An antibody Fv against a SUKH-3 domain-containing protein

The surface this binder covers belongs to a SUKH-3 domain-containing protein from Bacillota. It combines helix, strand and loop residues, with acidic and basic side chains set among aromatic and aliphatic ones. Every structure and outcome described here expresses a computational model's view of the interface, and none comes from an experiment.

Target sequence: MNISNIVLERLKNAGWYDGRTIQLDGVKKLLVSRGFELFGSAENFLKQYGMLEISFPDPNPSFNITEFIHFNPEIAMGDAIEKDYFEELEDSIREKVVVLGETARRNMFLVVTPSEKYYGYTEGCIVKYGDSTIEALETICLPKTPKRI

Starting Fv: VH: EVQLVESGGGLVQPGGSLRLSCAASGFIFIDFHMNWVRQAPGKGLEWVGEIRNYYGGGTTHYAESVKGRFTISRDDSKNSLYLQMNSLKTEDTAVYYCAREPPRRRIPYLSEYDKIPWGQGTTVTVSS VL: DIVMTQTPLSLSVTPGQPASISCKSSQSLQKYSNRNFLNWVLQKPGQSPQRLIYEASNRASGVPDRFSGSGSGTDFTLKISRVEAEDVGVYYCMQDYDNYTFGQGTKLEIK

In silico complex, binder last:
């Protein structure tokens, strides 16, 4: 699956570049302290896309809003969120998750599983963004309507 | 400034129907779950139901006392919330309020009360 | 549905004196590492209700520090250290653990 030119441009505008790798020492420490098990899919995503903030006009003219997405686990967690917040999600999908950031102007948590599946979550609402990093970025940043579970 | 304005209340006989509307402004409506709450004369507050936001697929939940008779809907393009009330009973007589739920957020916005914005209400009277 | 029971249902207080309202839920409101999903809401005469306390003990922004909340699990208390004339109204506990339910309300009046 290839990333679309629109999503690639939005990533680049947010500061992404080919070969991007950031230091995760502080973020990893925080995630572990909040009870998350940091598995490879989460680490790989955060190394490349961590700390990016993405904005673009929502393509639906009825809303007249600017979309905002970020990949900063510290901002997503704030001072209240720990792993146990996601237990209902984990029970429903039968995999552990790590929080990566937020979508939908901070209305949804972005999470990933060890099998590299991406979900959006808030209490009582689960959406699927993709079965790969590229698929998830396309769904989030193009955007596409995610599948509700 | 957040505003919620209810309308559509009135006098109706038992077994009748009414449709209430709530016009919202001053916030991004699609980001919020919305609620209906009612207050019968001389009584306390009673939650009627909720409708989840755009990202939650607009799913609905109802208090047992109204389940099967009331339907909540929303039109996100018009910033509008609706309550369709069927098979009305005298115990449904109340002032009906629409209310915005707080957003899902990690860091509270603390410049004032963490308020649940409510409208001024619309009165429904069910009597013979 | 979670049943919320308030006591007392009416309270008449001399200005400057303390007041205390109890709320008991039919099940624990605790989840997510000891967060208690219990709110206190005040409806002043002729006004829409406003949140005073969230998560059992946190004052909402702009709420005077004479209001305090405490408790966990199933038993919660709202205290007003020194009641003032502007505190009159109906106080509700409200759970947001699973949907919403209100207590019966406690009417606070000045003696």
């Amino acid at each position: 699956m290839n990333i679309s030119n629109i999503v690639l441009e939005r990533l680049k505008n947010a500061g992404w570049y080919d070969g991007r790798t950031i230091q995760l020492d502080g973020v990893k420490k925080l995630l572990v302290s909040r009870g998350f098990e940091l598995f490879g899919s989460a680490e790989n995503f955060l190394k490349q896309y961590g700390m990016l903030e993405i904005s673009f006009p929502d393509p639906n003219p009825s809303f007249n809003i600017t979309e905002f997405i970020h990949f900063n686990p510290e901002i997503a967690m704030g001072d209240a969120i720990e792993k146990d917040y996601f237990e209902e999600l984990e029970d429903s999908i039968r995999e552990k998750v790590v929080v990566l950031g937020e979508t939908a102007r901070r209305n949804m948590f972005l999470v990933v599983t060890p099998s590299e599946k991406y979900y959006g979550y808030t209490e009582g609402c689960i959406v699927k963004y993709g079965d790969s990093t590229i698929e998830a970025l396309e769904t989030i940043c193009l955007p596409k309507t995610p599948k509700r579970i | 400034e957040v505003q919620l304005v209810e309308s559509g209340g009135g006098l109706v006989q038992p077994g009748g129907s009414l449709r209430l509307s709530c016009a919202a402004s001053g916030f991004i409506f699609i980001d919020f779950h919305m609620n209906w709450v009612r207050q019968a004369p001389g009584k306390g507050l009673e939650w009627v139901g909720e409708i989840r936001n755009y990202y939650g697929g607009g799913t609905t939940h109802y208090a047992e006392s109204v389940k099967g008779r009331f339907t909540i809907s929303r039109d996100d393009s018009k910033n509008s919330l609706y309550l369709q009330m069927n098979s009305l009973k005298t115990e449904d007589t109340a002032v009906y309020y629409c209310a915005r739920e707080p957003p899902r957020r990690r860091i509270p916005y603390l410049s004032e009360y963490d308020k649940i914005p409510w409208g001024q209400g619309t009165t429904v009277t069910v009597s013979s | 549905d979670i049943v919320m029971t308030q006591t007392p249902l009416s309270l008449s207080v001399t200005p400057g004196q303390p007041a205390s309202i109890s709320c008991k839920s039919s099940q624990s409101l605790q989840k997510y590492s000891n967060r208690n999903f219990l709110n206190w809401v005040l409806q002043k005469p002729g006004q829409s209700p406003q949140r005073l306390i969230y998560e059992a003990s946190n004052r909402a922004s702009g709420v005077p520090d004479r209001f305090s909340g405490s408790g966990s699990g199933t038993d919660f208390t709202l205290k007003i250290s020194r009641v003032e004339a502007e505190d009159v109204g109906v106080y509700y506990c409200m759970q947001d653990y699973d949907n919403y339910t209100f207590g019966q309300g406690t009417k606070l009046e000045i003696k």

Numbering is sequential along each chain, and binder residues are marked VH or VL. At the start, VH I28, I30 and Y54 rest against the target loop bearing F63 and I65, while VH D31 and Y55 meet the target stretch from A104 to N107. VH R52 and VL K31 reach target E123, and VL Y32 and S33 lie along the helix bearing target D84 and Y85. Each mutant is made from the running best, initially this Fv, and compared with it.

(1) The VH R104L mutant shows essentially unchanged predicted binding. The arginine, in CDR-H3, only grazes target Y85, T122 and E123, whereas leucine settles against target N107. Elsewhere, the backbone of VH G56 loses its hydrogen bond to target R148. The charge at VH 104 appears dispensable in this setting, and the starting design remains the running best.

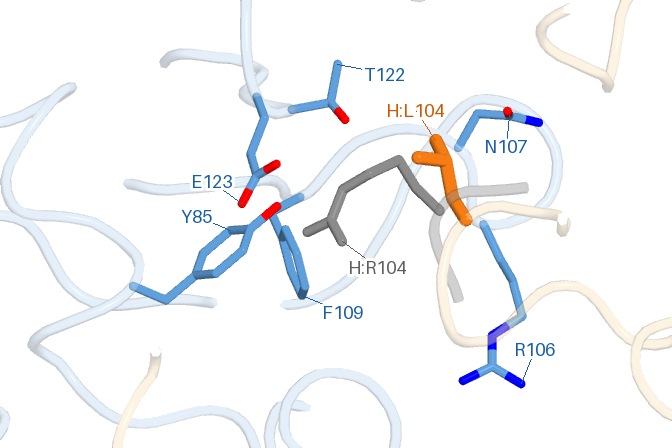
VH R104L near target Y85, N107, T122 and E123, with the old side chain gray, the new one orange and target residues blue. Here and below, any dashes link polar atoms that lie close in one sampled model; the description keeps to bonds found in a majority of the models.

(2) As a result of VH G56M, predicted affinity increases. The glycine in CDR-H2 offers a backbone hydrogen bond to target R148. Methionine instead lies against the target strand residues T122 and C125, and its flexible, nonpolar side chain plausibly covers surface that glycine leaves bare. Target R105 meanwhile loses contact with VH Y55 and gains it with VH I28. This mutant becomes the running best.

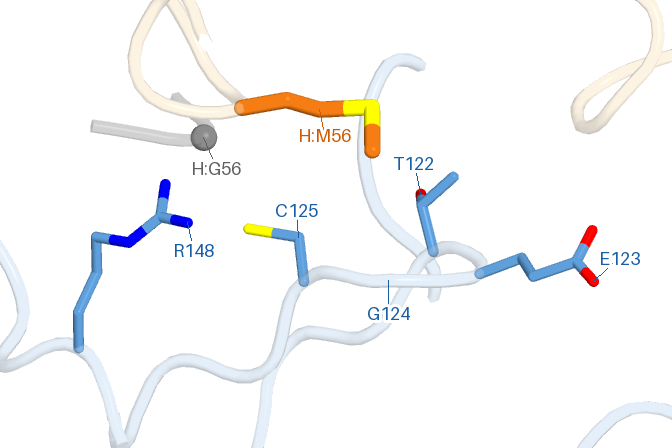
VH G56M beside target T122, E123, C125 and R148.

(3) With VH D31S, the binder is predicted to hold the target more loosely. The CDR-H1 aspartate forms a salt bridge with target R105 and a hydrogen bond with target N107. Serine, shorter and uncharged, scarcely reaches either. New packing of VH I30 against target I65 apparently cannot make up for this, and the aspartate stays.

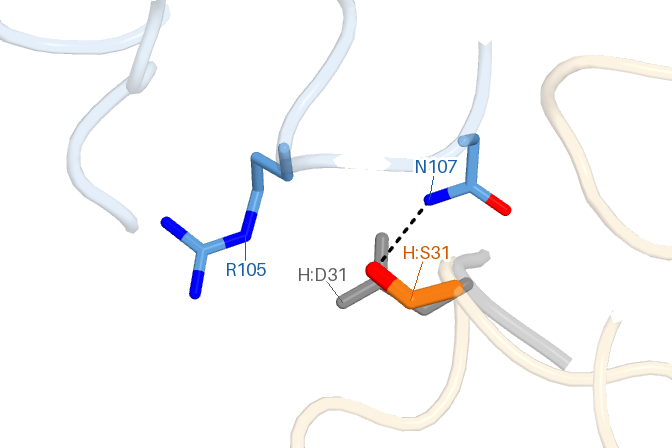
VH D31S with target R105 and N107.

(4) The expected effect of VH P108V is that binding gets neither stronger nor weaker. This CDR-H3 proline merely brushes target G78 and D79, and valine finds no lasting partner, as befits a peripheral position. VH Y55 regains its hydrogen bond to target R105 without evident benefit. The edit is not carried forward.

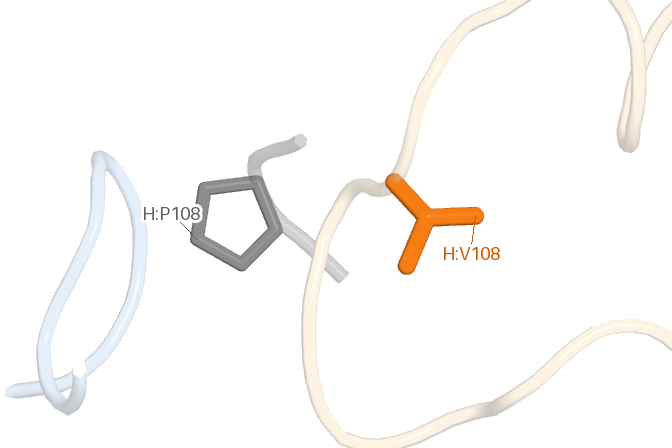
VH P108V, with the old binder laid onto the new pose and no target residue near enough to draw.

(5) The mutant combining VH D31T/Y55W/R106Q with VL Y32A is predicted to engage the target far less strongly than the running best. The edits remove the carboxylate that pairs with target R105 and enlarge the ring lying on target A104 and N107. They also replace the arginine that contacts target R106, and delete the VL ring that meets target D84, Y85 and E123. The mutant cannot be placed reliably on the target, so its contacts are unknown, and no single edit can be blamed. All are discarded.

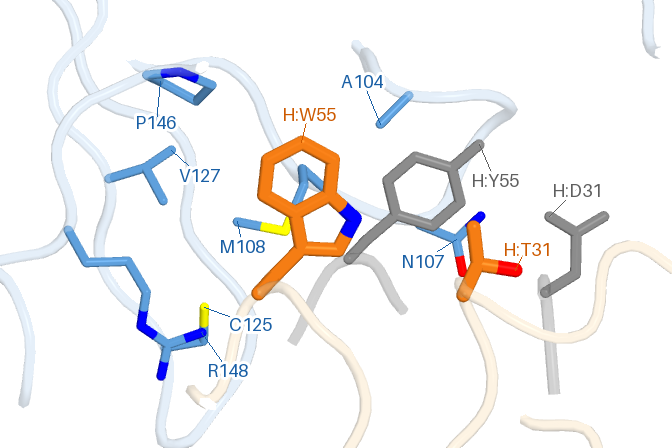
VH D31T/Y55W, with the mutant laid onto the earlier design's pose near target A104, N107 and M108.

(6) The model suggests that VH R105Y leaves affinity about where it was. The CDR-H3 arginine skims target I81, Y85, F109, T122 and E123, and tyrosine makes only glancing contact with target Y85 and F109. One loosely seated side chain seems to have replaced another, and the running best stands.

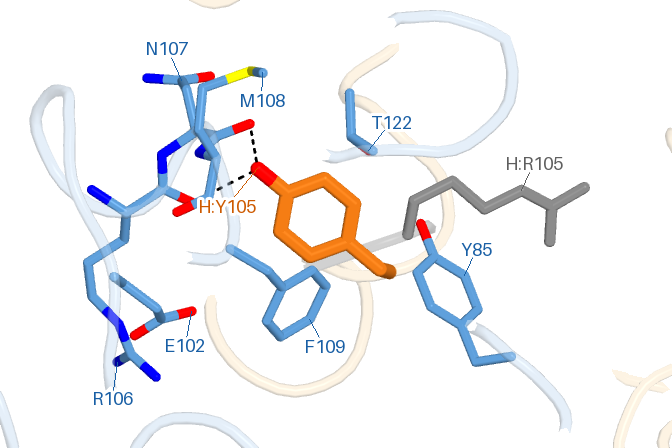
VH R105Y among target Y85, E102, F109 and T122.

(7) The VH I28L mutant shows reduced predicted binding. Isoleucine in CDR-H1 rests on target R105, and leucine touches target I65 as well. VH Y55 gains a hydrogen bond to target R105, while VH R105 gains a salt bridge to target E102 and a hydrogen bond to the backbone of target R106. These added contacts do not explain the decline. Isoleucine is retained.

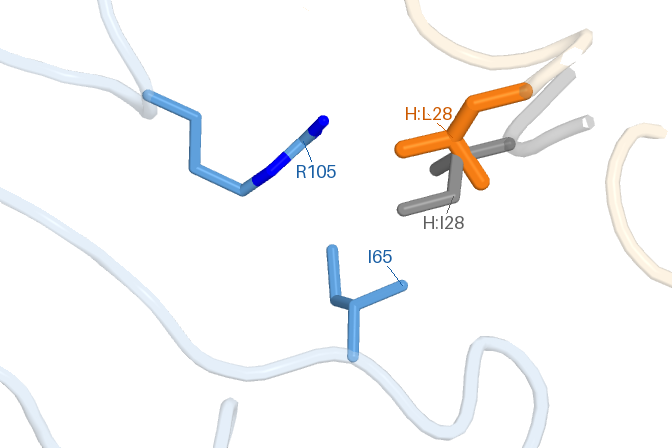
VH I28L with target I65 and R105.

(8) As a result of VH R105H, computed affinity rises. Where arginine makes only fleeting contacts, histidine hydrogen-bonds to the backbone of target R106 and nestles against target N107 and F109. Since tyrosine brings no gain here, the advantage probably lies in a compact ring with well-placed polar atoms. The VH R104 backbone also gains a hydrogen bond to target E123, although VL K31 and Y32 lose their polar links to that glutamate and VH I28 leaves target R105. The edit joins VH G56M in the running best.

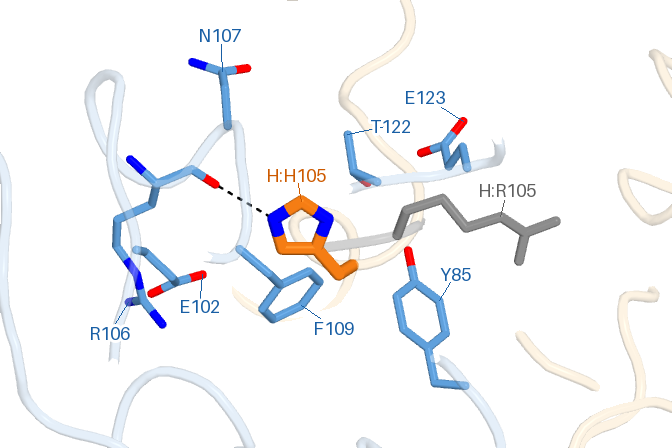
VH R105H among target R106, N107, F109 and T122.

(9) With VH D31W/H33N/Y55M and VL Y32F, the binder is predicted to hold the target far more loosely. A bulky indole replaces the aspartate paired with target R105, and methionine replaces the tyrosine lying across target A104, R105 and N107. The other changes look milder: VH H33 only grazes target E123, and phenylalanine preserves the VL ring that meets target D84 and Y85. No dependable arrangement of the complex emerges, however, and the effects cannot be separated. None of the edits is kept.

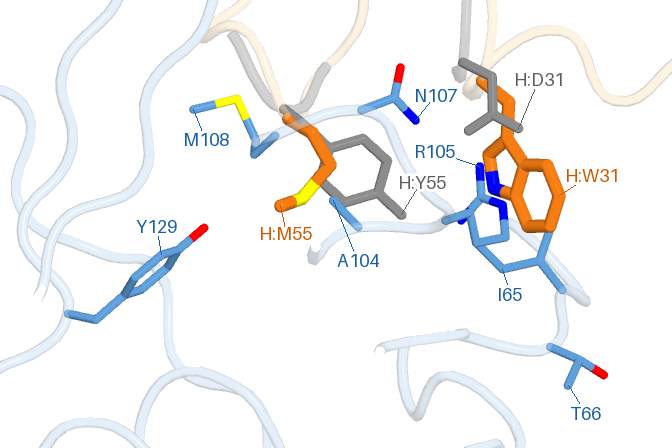
VH D31W/Y55M, with the mutant laid onto the earlier design's pose near target A104, R105 and N107.

(10) The expected effect of VH E101T/P108S/L110N/S111P is that binding gets stronger. None of these CDR-H3 positions holds a persistent contact with the target, before or after. The change appears at nearby VH R106, which gains a hydrogen bond to the backbone of target R106 and packing against target N107. Its positive charge now lies close to target R105 instead of target R106. Moving a proline and changing the side chains around it may reshape the loop, though no edit can be credited alone. All four enter the running best.

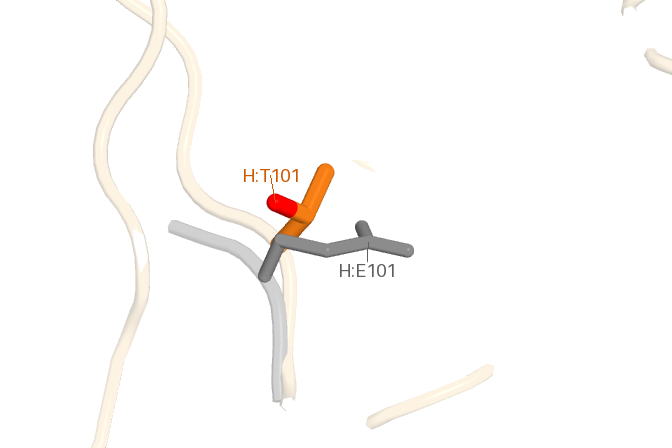
VH E101T, with no target residue near enough to draw.

(11) The VH I30L/Y54F/H105K/Y109G mutant is predicted to engage the target far less strongly than the running best. VH L30 and F54 preserve the packing against target F63, but CDR-H3 loses much of its hold. Lysine keeps none of the histidine's contacts with target R106, N107, F109 and T122. Glycine gives up the tyrosine's hydrogen bond to target E102 and its packing against target R106. Polar links from VH H33, R52 and R104 to target E123 also disappear. The contacts point toward the CDR-H3 edits without isolating them, and the set is dropped.

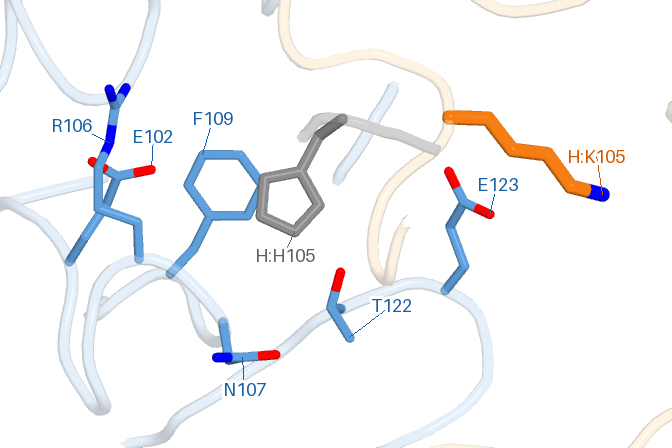
VH H105K among target R106, N107, F109 and T122.

(12) The model suggests that VH I28V/D31S/P103H with VL S33N leaves affinity far lower than before. VH residue 28 shifts from target I65 to R105, serine again forfeits the aspartate's bonds to target R105 and N107, and VH H103 loses the proline's faint contacts. VL N33 keeps the backbone hydrogen bond to target D84, but its side chain bonds to target E82 instead. VH Y55 and R106 also lose hydrogen bonds to target R105, while new packing appears at target F63 and A80. VH D31S, unfavorable alone, probably contributes, but its share is uncertain. The running best is unchanged.

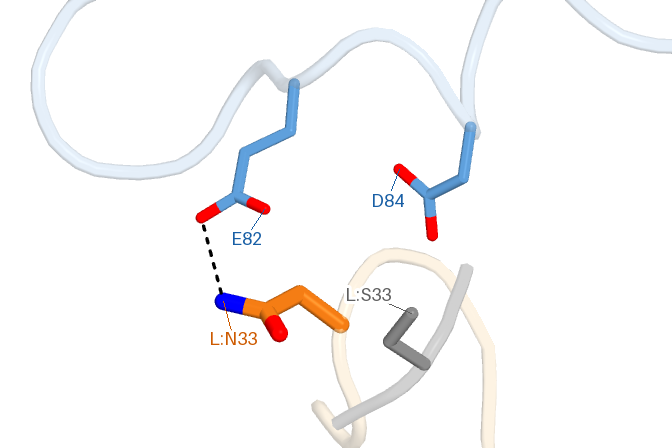
VL S33N with target E82 and D84.

(13) The mutant combining VH I30Y/G57Q with VL Y32S/R35L shows reduced predicted binding. VH Y30 trades packing against target F63 for a hydrogen bond to target R105, and VH Q57 comes to rest on target R148. VL S32 still touches target D84 and bonds to the backbone of target A80, while VL residue 35 moves from target A80 to Y85. VH R104 gains a salt bridge to target E123, but VH D31 loses its hydrogen bond to target N107. The new contacts may not repay the nonpolar packing given up by VH I30 and VL Y32. The edits are set aside.

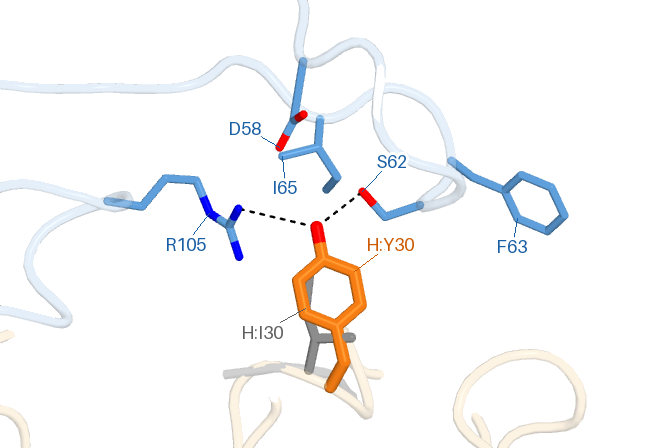
VH I30Y near target F63, I65 and R105.

(14) As a result of VH D31S/Y54W/Y55F/Y109W, predicted affinity decreases. The exchanged rings keep their packing partners: target F63 for VH W54, target A104 and N107 for VH F55, and target R106 for VH W109. The aspartate's bonds vanish, however, as do the tyrosine hydrogen bonds to target R105 and E102, and VH R106 withdraws from target R105 and N107. Aromatic bulk seems a poor substitute for these polar contacts, although VH D31S alone might account for the decline. Nothing is carried forward.

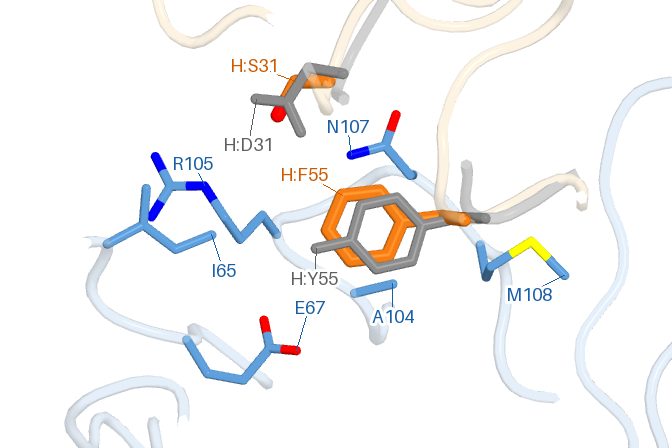
VH D31S/Y55F beside target A104, R105 and N107.

(15) With VH H33Y, the binder is predicted to hold the target about as tightly as the running best does. Histidine and tyrosine at this CDR-H1 position both hydrogen-bond to target E123, and tyrosine also leans against it. VH M56 gains contact with target M108, but VH H105 exchanges its hydrogen bond to target T122 for packing, and VL R35 leaves target A80. The changes appear to balance, and histidine stays.

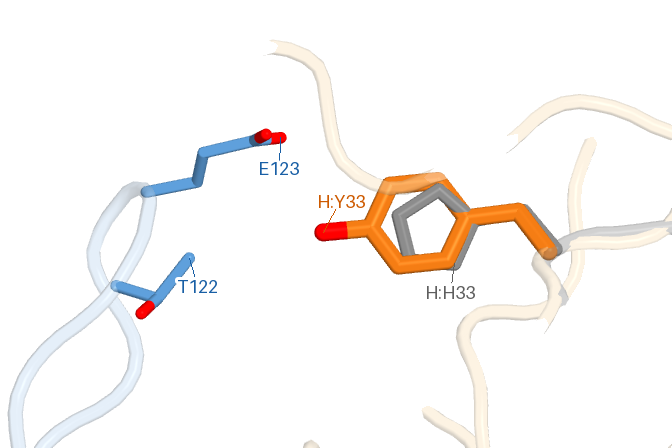
VH H33Y with target T122 and E123.

(16) The expected effect of VH Y55H is that binding stays much the same. Histidine covers target A104 and N107 as tyrosine does, and its hydrogen bond goes to target N107 instead of R105. Either polar ring seems able to serve this CDR-H2 position. The running best keeps its tyrosine.

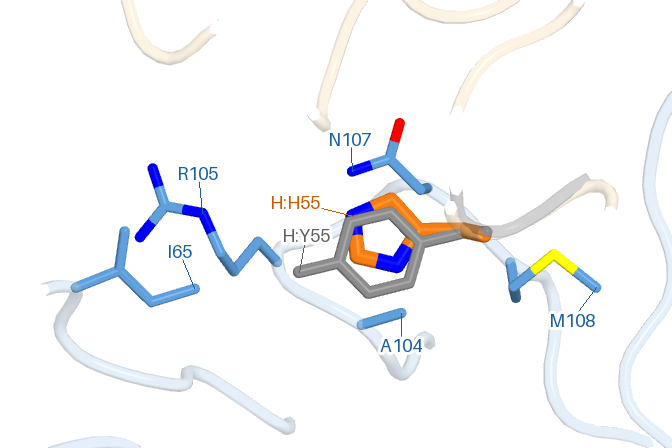
VH Y55H beside target A104, R105 and N107.

(17) The VH I28W mutant is predicted to engage the target less strongly than the running best. Tryptophan rests on target I65 just as isoleucine does, and VH D76 gains contact with target F63, but VH Y55 and R106 lose their hydrogen bonds to target R105. Because leucine also fares worse, the particular shape of isoleucine may matter more than nonpolar size. The edit is not kept.

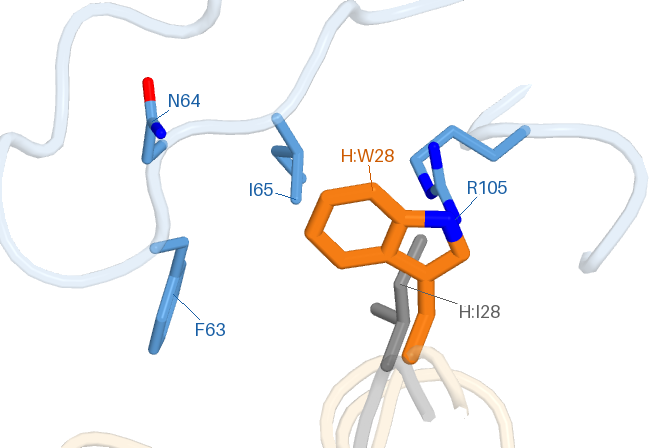
VH I28W near target F63, I65 and R105.

The best design overall is mutant 10, which carries VH G56M/E101T/R105H/P108S/L110N/S111P and an unchanged VL. Its predicted binding is far better than that of the starting Fv, and its interface is modelled with confidence.

Final Fv: VH: EVQLVESGGGLVQPGGSLRLSCAASGFIFIDFHMNWVRQAPGKGLEWVGEIRNYYMGGTTHYAESVKGRFTISRDDSKNSLYLQMNSLKTEDTAVYYCARTPPRHRISYNPEYDKIPWGQGTTVTVSS VL: DIVMTQTPLSLSVTPGQPASISCKSSQSLQKYSNRNFLNWVLQKPGQSPQRLIYEASNRASGVPDRFSGSGSGTDFTLKISRVEAEDVGVYYCMQDYDNYTFGQGTKLEIK

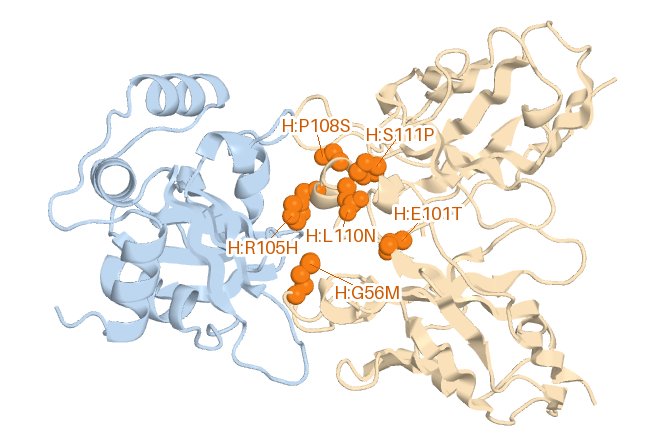
The whole final complex, with the target pale blue, the binder pale orange and side chains that differ from the start as orange spheres.

The predictions favor a binder that grips both the A104 to F109 and the T122 to C125 stretches of the target. The clearest preferences come from single edits: aspartate at VH 31 for target R105 and N107, the small polar ring of histidine at VH 105 for target R106, N107 and F109, and the nonpolar reach of methionine at VH 56 for target T122 and C125. Isoleucine is preferred at VH 28, beside target I65. Either histidine or tyrosine serves at VH 33, facing target E123, and at VH 55, over target A104 and N107.

Other preferences rest on combined edits and are less certain. They include a nonpolar VH 30 against target F63, a tyrosine at VH 109 bonded to target E102, a ring at VL 32 over target D84 and Y85, and the CDR-H3 set of VH T101, S108, N110 and P111. The predictions disfavor serine at VH 31, leucine or tryptophan at VH 28, and replacing several contact residues at once. They favor side chains that match the local shape and polarity, and additional contacts alone do not ensure stronger predicted binding.